Substitutions in a minibinder against a DUF2487 family protein

The binder covered a largely helical surface of a DUF2487 family protein, where hydrophobic side chains lay among lysines and polar residues, next to a short, positively charged loop. The 72-residue minibinder faced this surface with its first two helices and the loop between them.

Target sequence: MLFNHNDLMLLNDQIEYIDTAIIPAIPANYSARLLDIADQYEMIQYVTLGAEQQFKGRLLVLPPVQILSDYDPTGLIDTQLKEYGFKNIVVVCPQTLPIDADNVHKVDIIPLASMDNEMKQEFIQDNVKSLMKFIVTLWNK

Starting binder sequence: SRINDLMQKLLDSDVFSLEMMRLLAKVPLVARRNPEVGRSVDLQIDAMRILGKEMGVSKKDVESLVDMLRKL

Predicted structure:
Amino acid sequence: MLFNHNDLMLLNDQIEYIDTAIIPAIPANYSARLLDIADQYEMIQYVTLGAEQQFKGRLLVLPPVQILSDYDPTGLIDTQLKEYGFKNIVVVCPQTLPIDADNVHKVDIIPLASMDNEMKQEFIQDNVKSLMKFIVTLWNK
Amino acid sequence: SRINDLMQKLLDSDVFSLEMMRLLAKVPLVARRNPEVGRSVDLQIDAMRILGKEMGVSKKDVESLVDMLRKL
Repeated sequence: MLFNHNDLMLLNDQIEYIDTAIIPAIPANYSARLLDIADQYEMIQYVTLGAEQQFKGRLLVLPPVQILSDYDPTGLIDTQLKEYGFKNIVVVCPQTLPIDADNVHKVDIIPLASMDNEMKQEFIQDNVKSLMKFIVTLWNK
Repeated sequence: SRINDLMQKLLDSDVFSLEMMRLLAKVPLVARRNPEVGRSVDLQIDAMRILGKEMGVSKKDVESLVDMLRKL
């Protein structure tokens, strides 16, 4: 389930099946290199949306959350999602981003522009599988 | 659960399709509603066959998953 009107119209009837919410999180400093922010955003989106495609009918992917040096809303969003009825909340973020949450999956960020298309797709798919393994381990609890 | 262990095994071996993973992710939800399904491999197999047909998963792919589940 994606964060759009048509998908979310179904959520109340499907909340017992869509039991896992994904919080994509990126560091945001727009006074720094915008290309570095864009690379992190794209990679986190490829990985989180890729896992949603594989586990369609069990995952909701939220809009990406921007983490500023003095503002980290992930704890509040986690609480709100639990109150809504999600059984599992997973934060997915770059390896360098310190997030204090129960379930955090770290993604290695490598400059995708330095890869050919075949290497890029393979790297994305390896990270999608890594997130899927993390989610399945969580579901075994 | 045996279903979650099968998903992990398929992810480790790279022997899976999109349709297989979507099917396996839904089988544990049947066990949540029907606790007897969670306790019986034969009932889990029946659930996989029913869900696989409803979801349009090929009979070949469903029976491949059944064979792998029995070997766990």

Every effect on binding described here came from a computed interface score, and neither structures nor outcomes were measured. Each variant was made from, and compared with, the current lead, initially the starting design.

Leu29→Asn, in binder helix 2, was inferior by the score. Leucine had rested against target Tyr17 and Arg58, whereas the variant could not be placed reliably on the target. A polar amide probably substituted poorly for a hydrocarbon beside the tyrosine ring and the arginine's aliphatic stem.

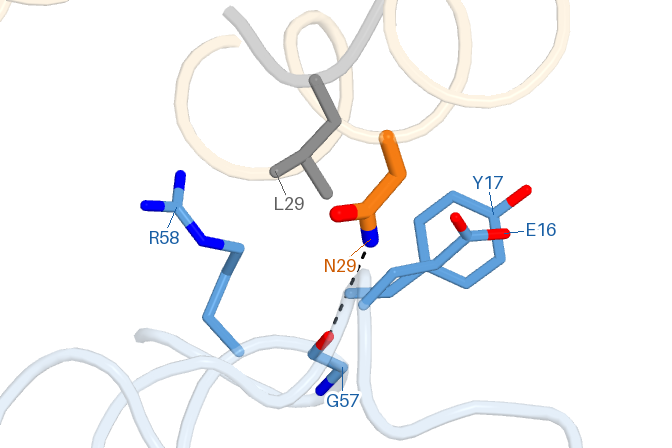
Binder Leu29→Asn with target Glu16, Tyr17, Gly57 and Arg58, showing the old side chain in gray, the new one in orange and target residues in blue. Throughout, dashed lines are the polar contacts of just the one model drawn; a bond that most other predictions lack is treated as absent in the text.

Asn4→Ser, in helix 1, also scored as inferior. Asparagine had hydrogen-bonded to target Asn140 and the backbone of Trp139. The variant's binding geometry was uncertain, but serine may have been too short to reach those partners.

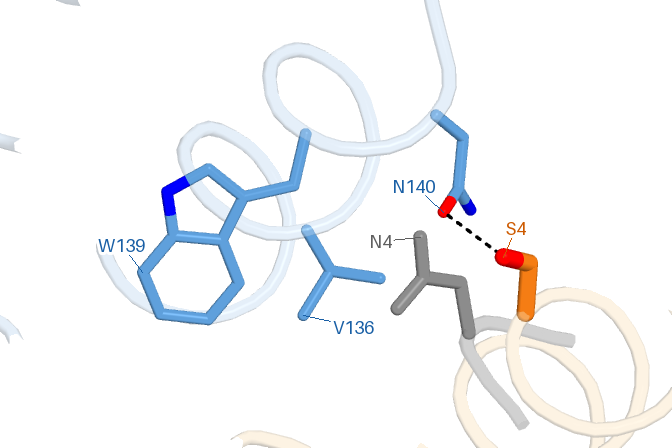
Binder Asn4→Ser with target Val136, Trp139 and Asn140.

Ala25→Leu, in helix 2, was far inferior by the score. Alanine had nestled against target Phe55, Arg58 and Trp139, with its backbone hydrogen-bonded to Arg58. No dependable complex was predicted with leucine, whose branched, wholly nonpolar side chain perhaps fitted this partly polar site poorly.

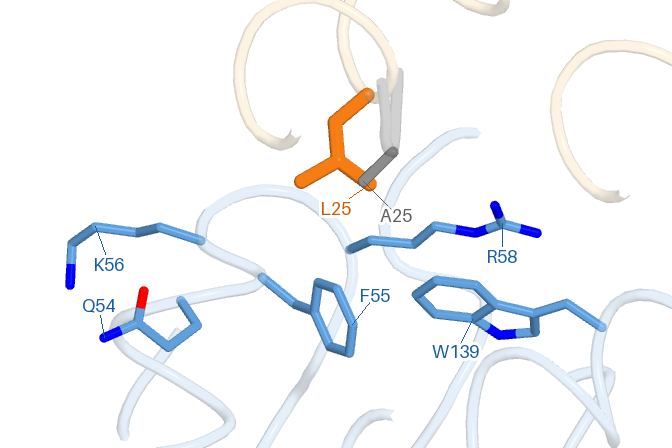
Binder Ala25→Leu with target Gln54, Phe55, Lys56, Arg58 and Trp139.

Pro28→Tyr, in helix 2, was superior by the score and gave a new lead. Proline had only grazed target Arg58, while tyrosine lay against it and formed a hydrogen bond. Removing proline may also have steadied the helix. Contacts shifted elsewhere too, with binder Asn4 exchanging its bond to the target Trp139 backbone for one to Arg58.

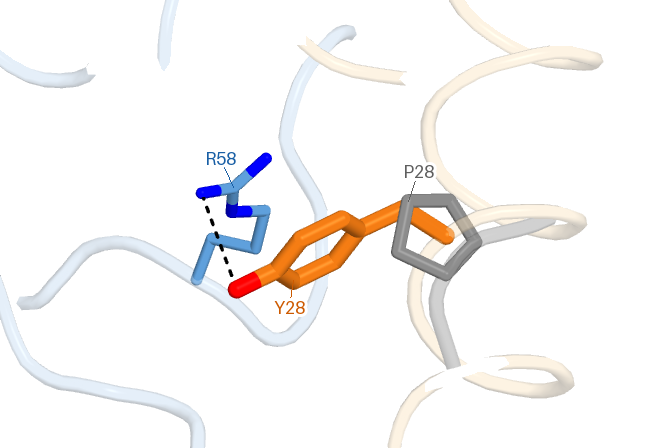
Binder Pro28→Tyr with target Arg58, the old binder laid onto the new pose.

Phe16→Tyr, in the loop between the binder helices, proved far inferior by the score. Phenylalanine had contacted target Lys129 and Met132, and adding a hydroxyl left the binder without a reliable placement. The site may have lacked room or a partner for that polar group.

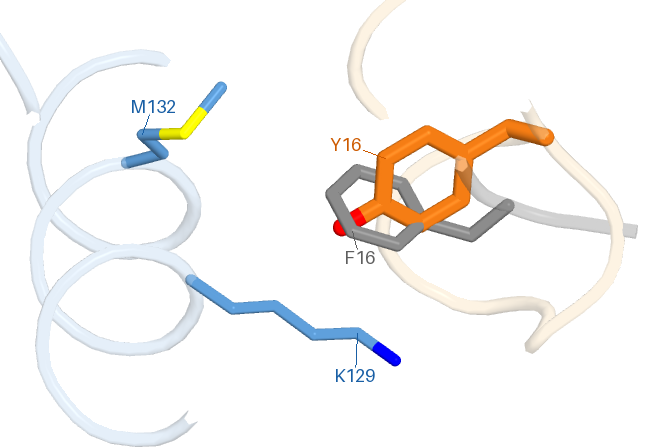
Binder Phe16→Tyr with target Lys129 and Met132.

Phe16→Arg likewise scored as far inferior, and its modelled complex was also uncertain. The substitution probably sacrificed nonpolar packing while bringing a positive charge near target Lys129.

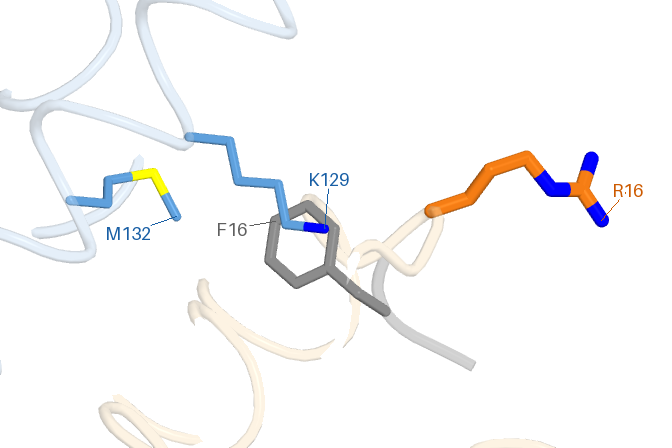
Binder Phe16→Arg with target Lys129 and Met132, the variant laid onto the earlier design's pose.

Asn4→Asp was inferior to the current lead by the score. Aspartate replaced the hydrogen bond to target Arg58 with a salt bridge and added contact with Trp139. However, binder Tyr28 lost its bond to Arg58, and binder Leu11 and Phe16 lost contact with target Lys129 and Met132, respectively. Together, these losses may have outweighed the charge pairing.

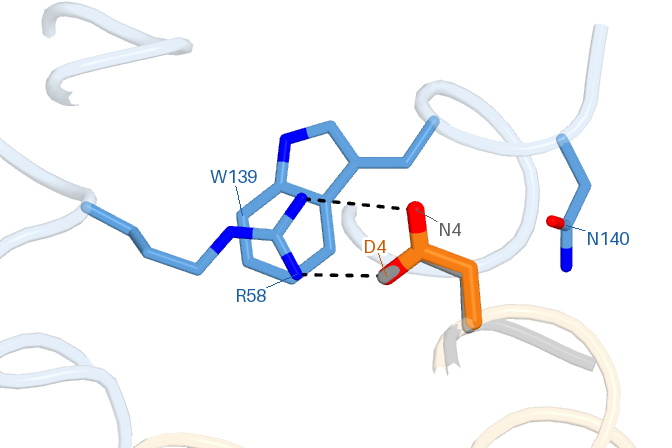
Binder Asn4→Asp with target Arg58, Trp139 and Asn140.

Ala25→Asn was far superior by the score and joined Tyr28 in the current lead. Asparagine kept the contact with target Phe55 and added a hydrogen bond to the Lys56 backbone, although binder Tyr28 lost its bond to Arg58 and binder Phe16 its contact with Met132. Since the similarly sized leucine had fared badly in the starting design, the gain probably came from pairing an amide with the target loop's backbone.

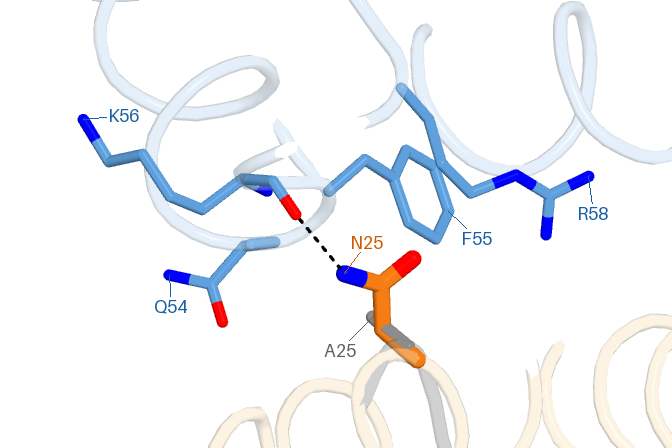
Binder Ala25→Asn with target Gln54, Phe55, Lys56 and Arg58.

Gln8→Phe, in helix 1, left the score about the same and was not retained. The ring preserved packing against target Val136 but gave up glutamine's hydrogen bonds to Thr137, while the backbone of binder Leu11 gained one to target Lys129. The Thr137 bonds thus appeared dispensable.

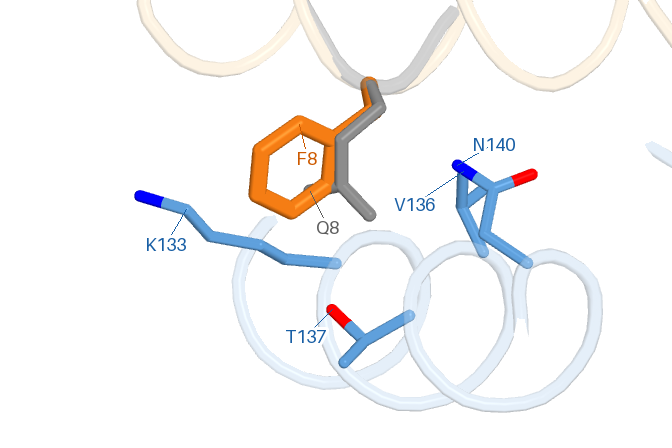
Binder Gln8→Phe with target Lys133, Val136, Thr137 and Asn140.

Asp5→Tyr, also in helix 1, gave a superior score and was carried forward. Both side chains made only glancing contact with target Asn140 in this comparison, so the contacts did not explain the gain.

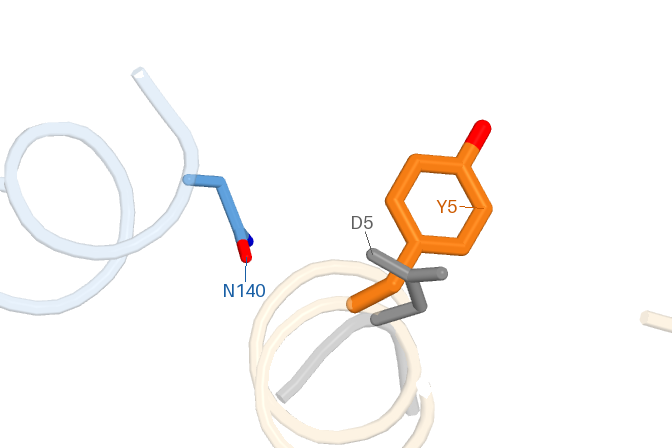
Binder Asp5→Tyr with target Asn140.

Asn4→Asp, repeated on the lead now carrying Tyr5 and Asn25, was roughly neutral by the score and was not adopted. Aspartate again formed a salt bridge with target Arg58 and touched Trp139, this time with no losses elsewhere. That may explain the milder result, though the salt bridge still offered no evident advantage over asparagine's hydrogen bond.

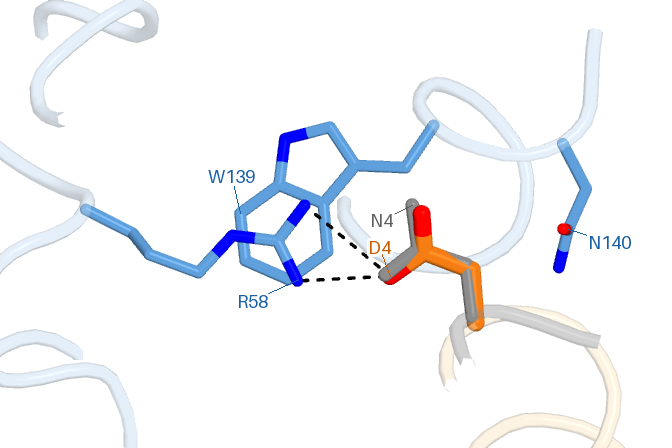
Binder Asn4→Asp with target Arg58, Trp139 and Asn140.

Ser1→Tyr, at the binder's N-terminus, was far inferior by the score. Serine had just brushed target Asn140, and tyrosine found no consistent partner. Contact with target Lys129 passed from binder Leu11 to Leu18, but this did not readily account for so large a loss.

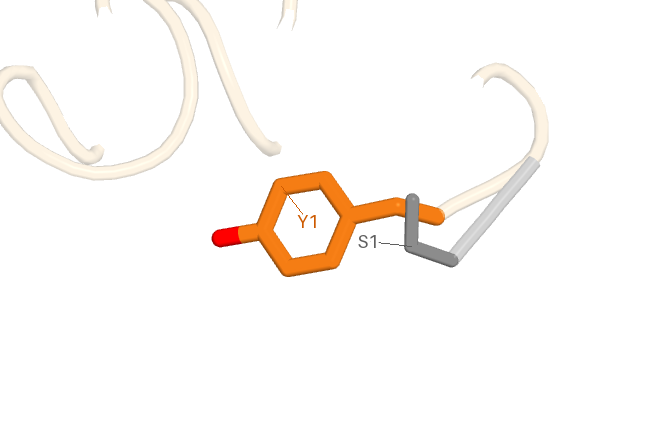
Binder Ser1→Tyr, with no target residue close enough to be drawn.

Leu18→Phe, in helix 2, scored as superior and entered the current lead. Leucine had touched target Gln54 and Met132. Phenylalanine kept both and also reached Gln125, Val128 and Lys129, suggesting that its broad ring covered nonpolar surface along the target helix more fully.

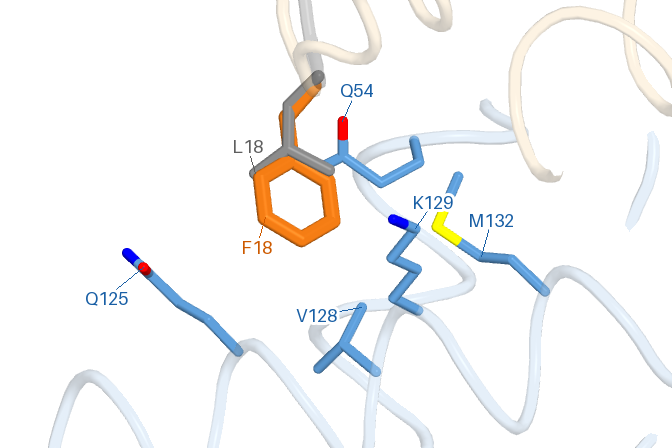
Binder Leu18→Phe with target Gln54, Gln125, Val128, Lys129 and Met132.

Met7→Lys, in helix 1, was inferior by the score. Methionine had lain against target Phe55 and Val136. Lysine kept only Val136 and put its charge near target Arg58, while binder Phe18 lost contact with Lys129. Reduced hydrophobic packing and charge repulsion probably both contributed.

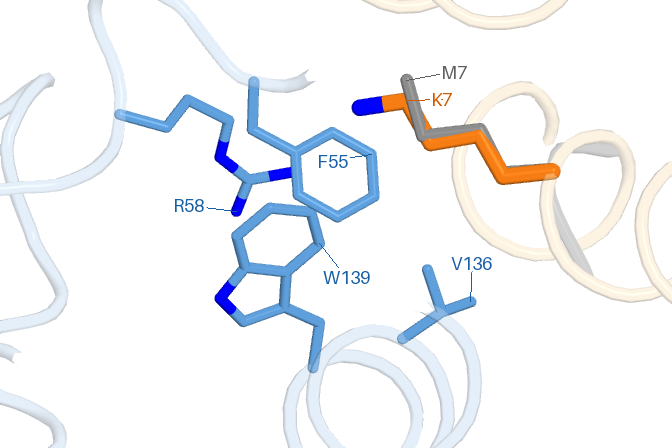
Binder Met7→Lys with target Phe55, Arg58, Val136 and Trp139.

Leu11→Phe, in helix 1, scored about level with the current lead, which kept leucine. Both side chains contacted target Lys129, Met132, Lys133 and Val136, so the larger ring found no new partner. Elsewhere, binder Leu29 gained contact with target Arg58, while binder Tyr28 lost its hydrogen bond there and Phe18 lost contact with target Val128.

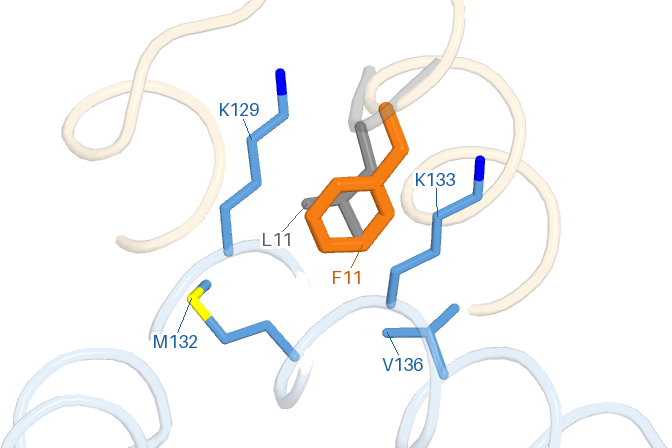
Binder Leu11→Phe with target Lys129, Met132, Lys133 and Val136.

Phe16→Gln produced an inferior score. Glutamine scarcely reached target Lys129, against which the ring had rested, and binder Leu11 also lost that contact. New contacts from binder Gln8 and Leu29 apparently did not compensate. As with tyrosine and arginine, the result suggested a preference for a nonpolar ring beside the lysine's hydrocarbon stem.

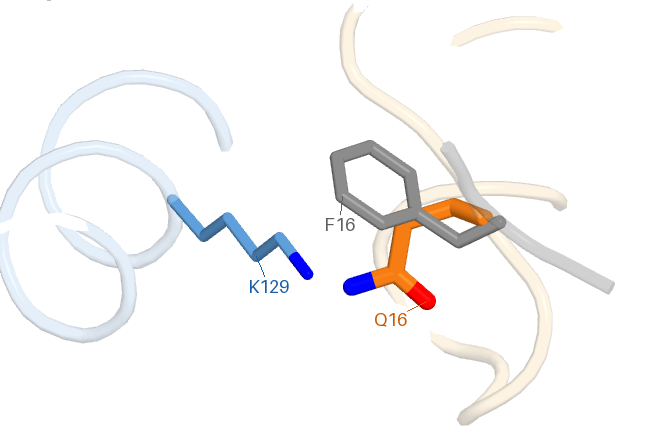
Binder Phe16→Gln with target Lys129.

The best design combined Asp5→Tyr, Leu18→Phe, Ala25→Asn and Pro28→Tyr. It was far superior to the start by the score, and its interface was predicted with confidence.

Final binder sequence: SRINYLMQKLLDSDVFSFEMMRLLNKVYLVARRNPEVGRSVDLQIDAMRILGKEMGVSKKDVESLVDMLRKL

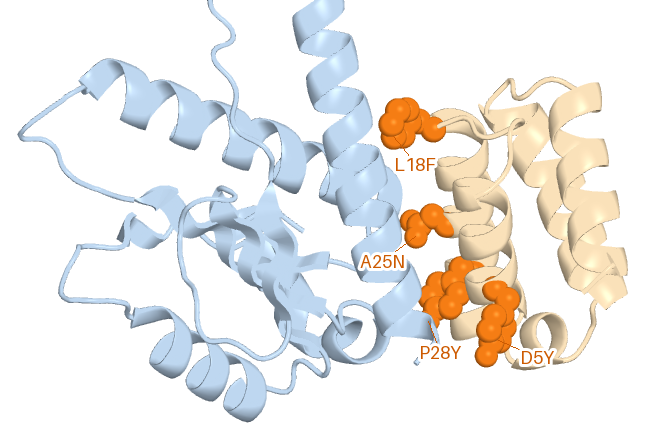
The whole final complex, with the target in pale blue, the binder in pale orange and side chains that differ from the start as orange spheres.

Overall, the predictions favored nonpolar side chains over the target's helices: binder Met7 against Phe55 and Val136, leucine or phenylalanine at position 11 along the stretch from Lys129 to Val136, Phe16 against Lys129, and Phe18 across Val128 and Met132. Binder Met21 also covered target Phe55 and Met132 but was never varied. Around the target's basic loop, the predictions favored neutral hydrogen-bonding groups on the binder, with Asn25 meeting the Lys56 backbone and Asn4 and Tyr28 meeting Arg58, flanked by nonpolar Leu29. Tyrosine was preferred at binder position 5, near target Asn140, for unclear reasons. The predictions argued against polar or charged replacements for binder Phe16, lysine at position 7, serine at 4, leucine at 25, asparagine at 29 and tyrosine at 1, and showed no benefit from aspartate at 4 despite its salt bridge.